Side-chain swaps in a minibinder against ABC-three component system middle component 4

The binder covers a helical face and the neighbouring strands of ABC-three component system middle component 4, from Paenibacillaceae. This surface mixes aliphatic and aromatic side chains with lysine and glutamine.

Target sequence: MNKLPFIIPERDLNLRISVVVMILDRLSYTKRKKVNLNLDKLAIYEFLVTQPFVLHELAKNDSKLPYFTLQENEKGSVRTKYINKKSLIDYSSIKELLQILLIYQFVKIERDKNEFFYVITEEGTEFIGEVESDYLYRVRELCDVISNFPNMSSSNLKKLINPILGV

Starting binder: SIMEAIKNFVKDLQKQGVPEKQIVVILQVIILDLLVYGDKKPIDDILEEAQEKLKILQEVEKKKKEEENN

Co-folded model of the target and the binder:
Amino acid sequence: MNKLPFIIPERDLNLRISVVVMILDRLSYTKRKKVNLNLDKLAIYEFLVTQPFVLHELAKNDSKLPYFTLQENEKGSVRTKYINKKSLIDYSSIKELLQILLIYQFVKIERDKNEFFYVITEEGTEFIGEVESDYLYRVRELCDVISNFPNMSSSNLKKLINPILGV
Amino acid sequence: SIMEAIKNFVKDLQKQGVPEKQIVVILQVIILDLLVYGDKKPIDDILEEAQEKLKILQEVEKKKKEEENN
Repeated sequence: MNKLPFIIPERDLNLRISVVVMILDRLSYTKRKKVNLNLDKLAIYEFLVTQPFVLHELAKNDSKLPYFTLQENEKGSVRTKYINKKSLIDYSSIKELLQILLIYQFVKIERDKNEFFYVITEEGTEFIGEVESDYLYRVRELCDVISNFPNMSSSNLKKLINPILGV
Repeated sequence: SIMEAIKNFVKDLQKQGVPEKQIVVILQVIILDLLVYGDKKPIDDILEEAQEKLKILQEVEKKKKEEENN
């Protein structure tokens, strides 16, 4: 059986919910316990944990970023998918998902200095703690890699990511 | 104004007896639409959609309460 590239179907809403709740669980706060996930970062981190080849290229290109090992099923090329995209961030799509998470009370919004941040709730923590999936355990590992990045603005993250995507 | 429309929406929910916790969640839903669309989506459409999402929130909490009592 040929090894398939690592691709998550974008229309699998339950899987995407679980990925985003995992991001909220692991990355809602910095190591200094400050709110971290604005809308831009949430979208960027979802992209990175669902495209671990890109995350690996970031770590490979900057010795200050934590290193990790790709799995064999994560080494596939995804360049055609990224060449055709105009923007890393689809605000409408992430907004709809966050509204679902608000309605199920897995996320809440906190304000800090005129900016809105997204933070996991106890209900969200319980939800993601009950999920048993090898894929989601891998997503958790990738979130933990990201948690060891130096604190960077979403603008600086995009500047690092865009050359890898050819944009 | 957008602020007056939201205030009137909240007052109407309070008069209907909607728990304050549910009103807070629905305000956060509204905030997301405002953050993404700004003035490109009429406030009346945002509030109408929020009313429909309130019904979903109420069904979610009703199911949670039934599971806790059983």

The binder has 70 residues, so higher numbers belong to the target; lower-numbered target residues are identified as such. All structures and binding changes are computed predictions, unconfirmed by measurement. Each mutant is made from the best design so far.

V29I/L32W/E61S alters the binder's V29, which touches target Q99 and L102; L32, nestled among K95, L98, Q99, L102 and Y118; and E61, hydrogen-bonded to Q105. With these swaps, predicted affinity falls sharply. No reliable bound arrangement emerges, possibly because tryptophan overfills the leucine's site.

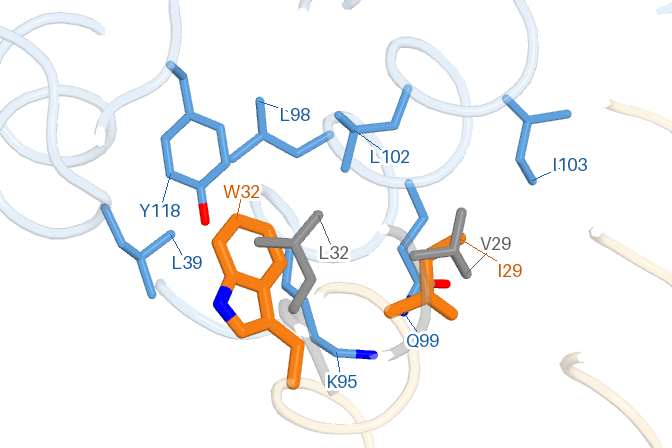
L32W and V29I near target L98, Q99 and L102, with old side chains gray, new ones orange and target residues blue. Only one of the repeated predictions is pictured each time, with dashes for its possible hydrogen bonds; the text goes by what most predictions agree on, which may be fewer bonds.

Q28M/L32Y/Y37Q changes the same leucine, along with Q28, which lies against L102 and I109, and Y37, which touches K95 and hydrogen-bonds to S92. A large impairment is predicted. The binder cannot be placed with confidence; burying a tyrosine hydroxyl may be one cost.

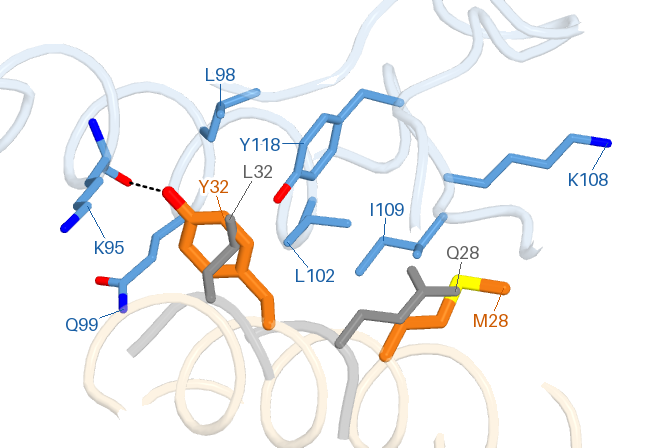
L32Y and Q28M near target L102, I109 and Y118.

I31M/L32E/V36R replaces I31 on F116, L32 in its pocket, and V36 on Y91 and K95. The computed call is weaker binding than the starting design. M31 adds I109, E32 hydrogen-bonds to Q99 but leaves K95 and L98, and R36 trades Y91 for E96. Charged groups probably substitute poorly for the nonpolar packing here.

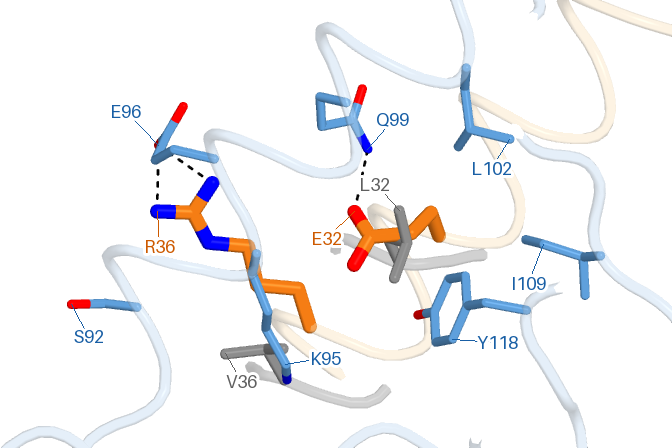
L32E and V36R near target K95, E96 and Q99.

D33N/L35I/I56L changes D33, salt-bridged to K95 and hydrogen-bonded to Q99, plus L35 on F116 and I56 on I103. Through these swaps, predicted affinity rises greatly, and all three are carried forward. N33 keeps the hydrogen bond without the salt bridge, I35 and L56 keep their partners, and Q28 gains a hydrogen bond to the I109 backbone. Subtle reshaping may seat the binder better, though no single swap can take the credit.

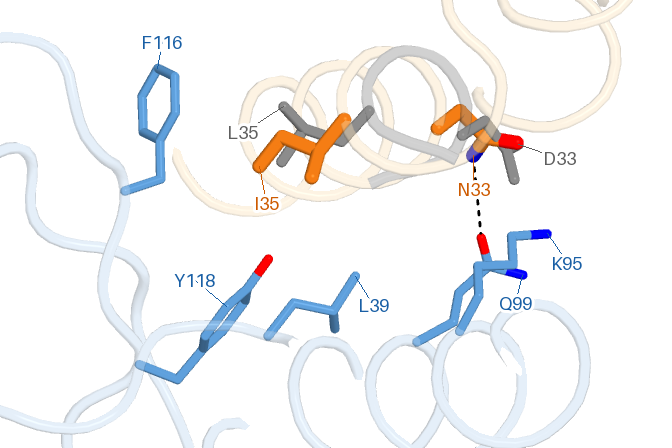
D33N and L35I near target K95, Q99 and F116.

L32Q/I35W alters the pocket leucine and I35, which rests on F116. The forecast is a large impairment. Q32 hydrogen-bonds to Q99 and Y118, while W35 spreads over E115, F116 and Y118. These contacts seemingly cannot repay the loss of leucine's packing and of binder E49's bonds to K95 and Q99.

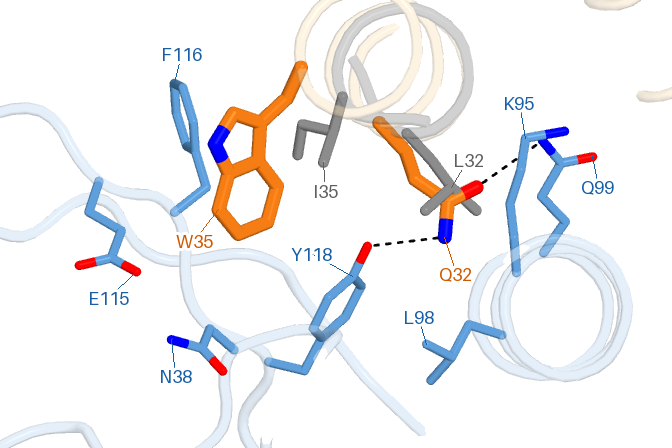
L32Q and I35W near target Q99, F116 and Y118.

L32K/V60E puts charges in place of the pocket leucine and V60, which touches Y104. Modelled binding is much weaker than for the best design so far. No dependable complex results, plausibly because both charges would have to shed water to occupy these sites.

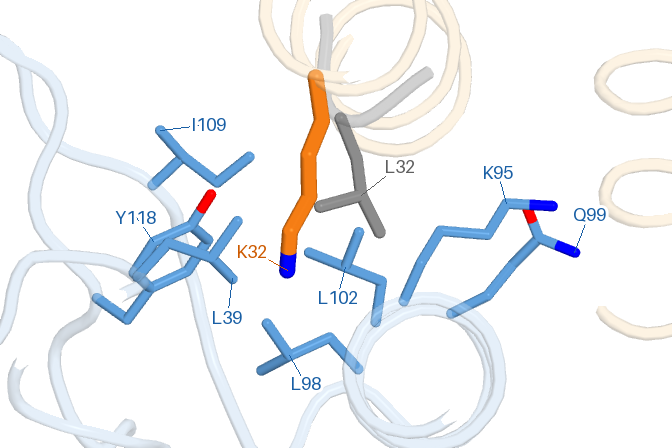
L32K overlaid on the earlier design's pose, near target L98, L102 and Y118.

E49K/L57A/K65E changes E49, salt-bridged to K95 and hydrogen-bonded to Q99; L57, on I103; and K65, which has no lasting target partner. So modified, the binder loses predicted affinity. K49 and E65 make no stable contact, and A57 only grazes I103. Both the lost polar bonds and the thinner packing could contribute.

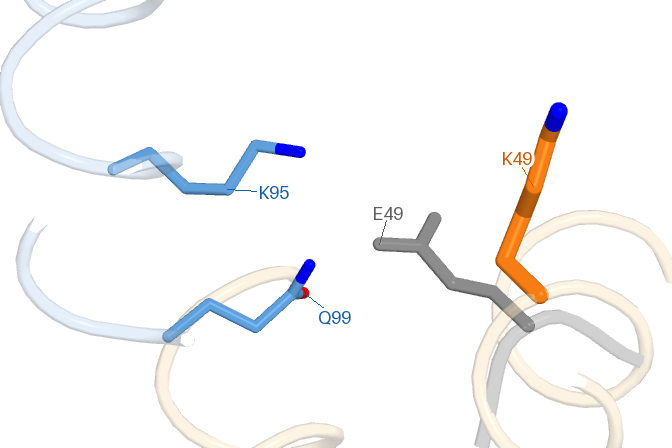
E49K near target K95 and Q99.

I26A/Y37F/K41M alters I26, which brushes I103; Y37, against K95; and loop residue K41, near the like charge of K95. A large impairment is expected. F37 still meets K95, A26 and M41 are disengaged, and both V29 and N33 lose Q99. That loosening may outweigh any relief of charge repulsion.

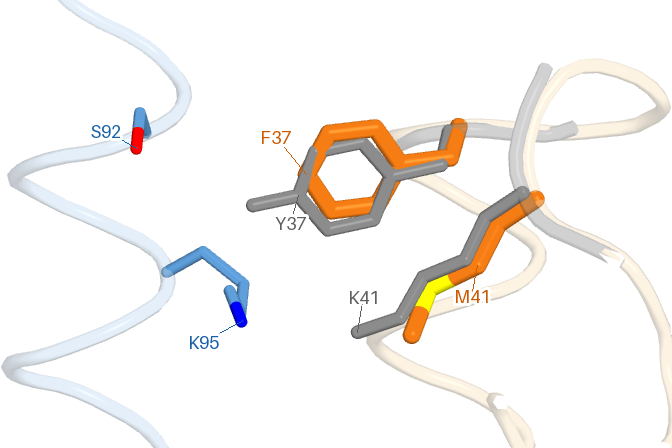
Y37F and K41M near target S92 and K95.

Q28H/E49Y replaces Q28, which touches L102, K108 and I109 and bonds to the I109 backbone, and E49, the partner of K95 and Q99. The computed call is greatly weakened binding. H28 hydrogen-bonds to Y118 instead, Y49 keeps Q99 without the salt bridge, and L32 loses Q99 and Y118. The original polar links probably hold the helices in a better position.

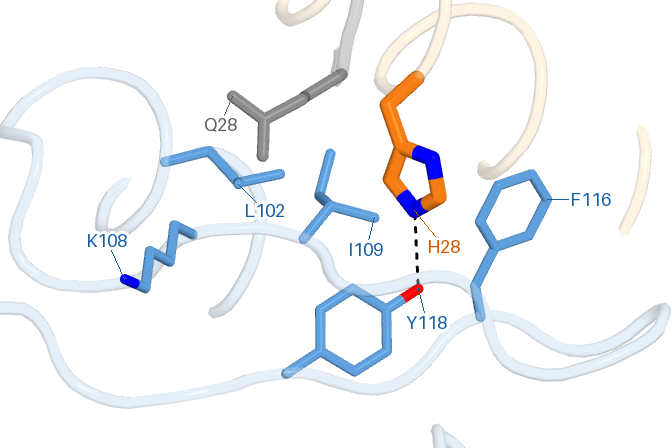
Q28H near target I109, F116 and Y118.

Q28L/V29H/L32W changes the backbone-bonding glutamine, V29 on Q99, and the pocket leucine. With these swaps, predicted affinity drops steeply. The binder's placement is uncertain, but leucine cannot make glutamine's side-chain hydrogen bond, and tryptophan may again be too bulky.

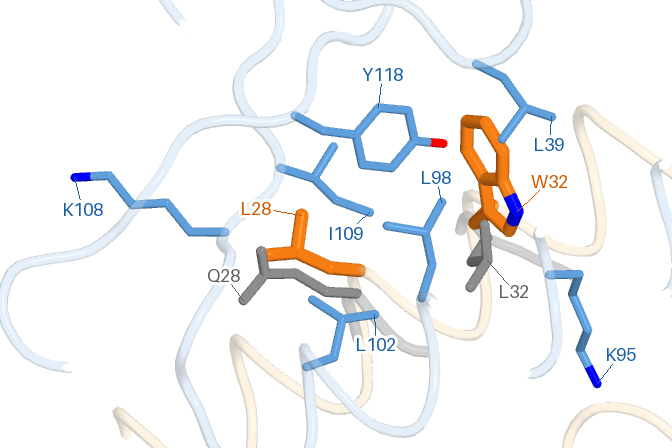
L32W and Q28L overlaid on the earlier design's pose, near target L102, I109 and Y118.

E49K/E61R reverses the charges of E49, paired with K95 and Q99, and E61, bonded to Q105. The prediction is a large impairment. K49 disengages and R61 hardly reaches Q105. Both mutants containing E49K fare badly, suggesting that a positive charge is unsuitable beside K95.

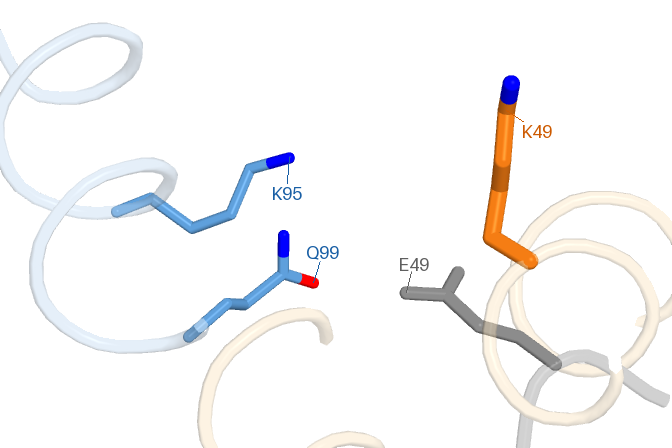
E49K beside target K95 and Q99.

I31K/L32F alters I31, on I109 and F116, and the neighbouring pocket leucine. Computed binding is about unchanged, and the swaps are not kept. F32 retains leucine's partners and adds I109, while K31 loses F116 and Q28 loses its backbone bond. The pocket apparently tolerates a plain nonpolar ring, although a gain and a loss could be cancelling.

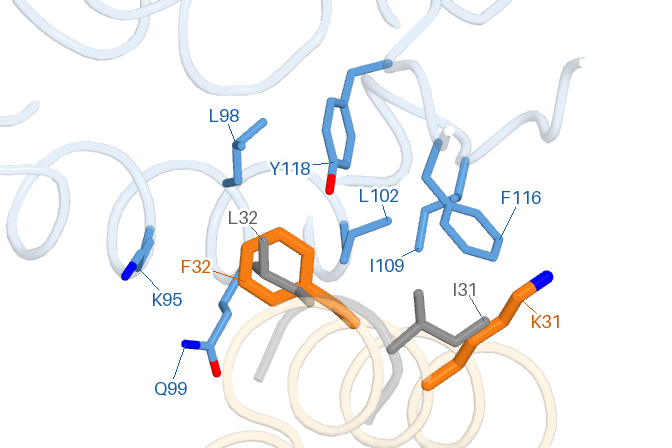
L32F and I31K near target L102, I109, F116 and Y118.

V29I/I31L changes V29, on Q99, and I31, on I109 and F116. Through this pair, predicted affinity rises, making it the best design so far. I29 reaches L102 and I103 as well as Q99, and L31 keeps both partners. Isoleucine's extra carbon plausibly fills space against the target helix. The result also suggests that V29I was not the main problem in V29I/L32W/E61S.

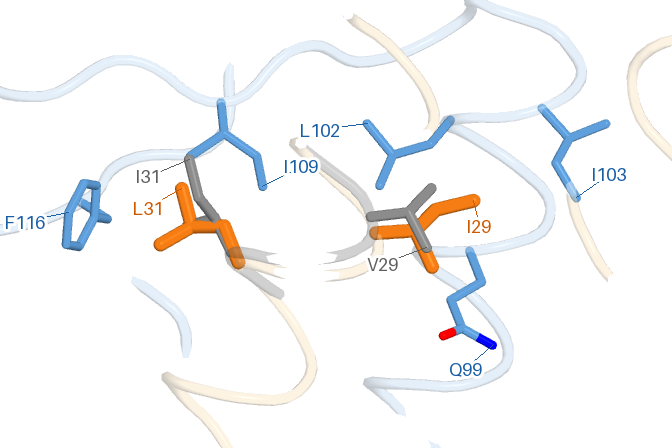
V29I and I31L near target L102, I103, I109 and F116.

V36W/L57D/E67Y replaces V36, on Y91 and K95; L57, on I103; and E67, which skims target P5. An impairment is predicted. W36 leaves Y91 and reaches L98, Q99 and Y118, D57 stays on I103, and Y67 settles against target P5. The binder shifts and Q28 loses its backbone bond, so the added bulk may be displacing it.

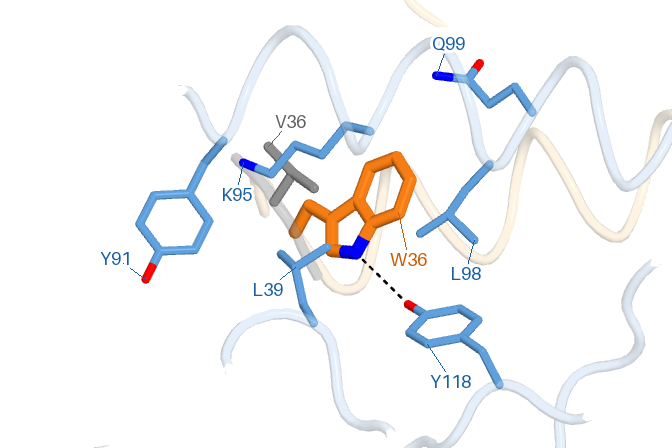
V36W near target Y91, K95, L98 and Y118.

I29G/Y37N/V60E alters I29, on Q99, L102 and I103; Y37, on K95; and V60, on I103 and Y104. Modelled binding is far weaker than for the best design so far. No trustworthy placement is found. Lost nonpolar packing is a likely cause, and glycine may also destabilize the binder's helix.

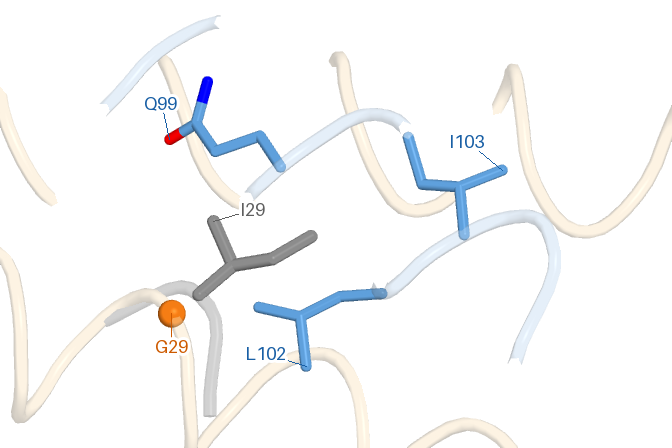
I29G overlaid on the earlier design's pose, near target Q99, L102 and I103.

N33D/E61D changes the residues hydrogen-bonded to Q99 and Q105, respectively. Predicted affinity holds roughly steady, and neither swap is kept. D33 retains Q99 and regains the K95 salt bridge, while E49 loses both partners and D61 scarcely meets Q105. The acids at 33 and 49 may simply trade roles.

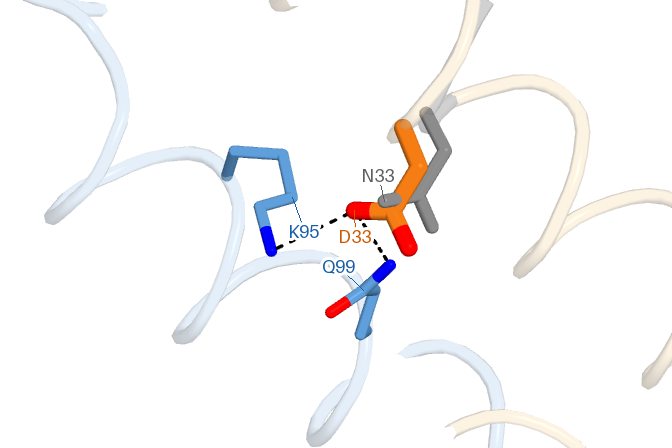
N33D near target K95 and Q99.

The best design overall is V29I/I31L/D33N/L35I/I56L. Its interface is modelled with confidence, and it is predicted to bind far better than the start.

Final binder: SIMEAIKNFVKDLQKQGVPEKQIVVILQIILLNLIVYGDKKPIDDILEEAQEKLKLLQEVEKKKKEEENN

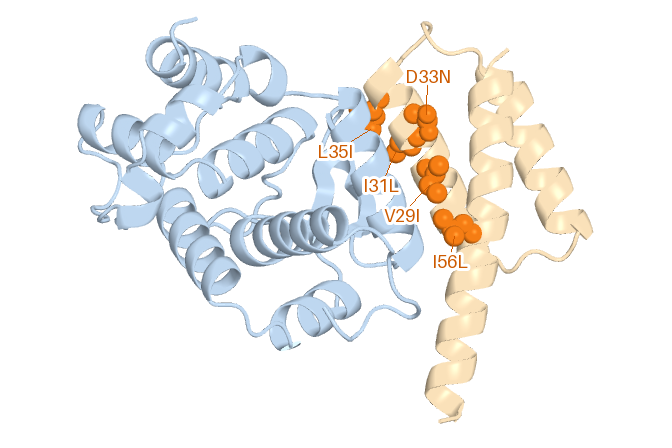
The whole final complex, with the target pale blue, the binder pale orange and side chains that differ from the start as orange spheres.

The predictions favor a close-fitting nonpolar face on the binder's second helix. Position 32 suits leucine against K95, L98, Q99 and Y118, with phenylalanine apparently tolerated. Around it, modest aliphatic side chains fit best: I29 on L102 and I103, L31 and I35 on F116, and V36 on Y91 and K95. On the third helix, L56, L57 and V60 cover I103. The favored polar links are Q28 to the I109 backbone, N33 to Q99, and an acid at 49 or 33 paired with K95.

The predicted gains come from conservative swaps. The predictions disfavor charged or polar residues, tyrosine or tryptophan at 32, large side chains at 36, lysine at 49, acids at 57 or 60, and replacing Q28. Because every mutant combines swaps, these preferences for individual positions remain inferences.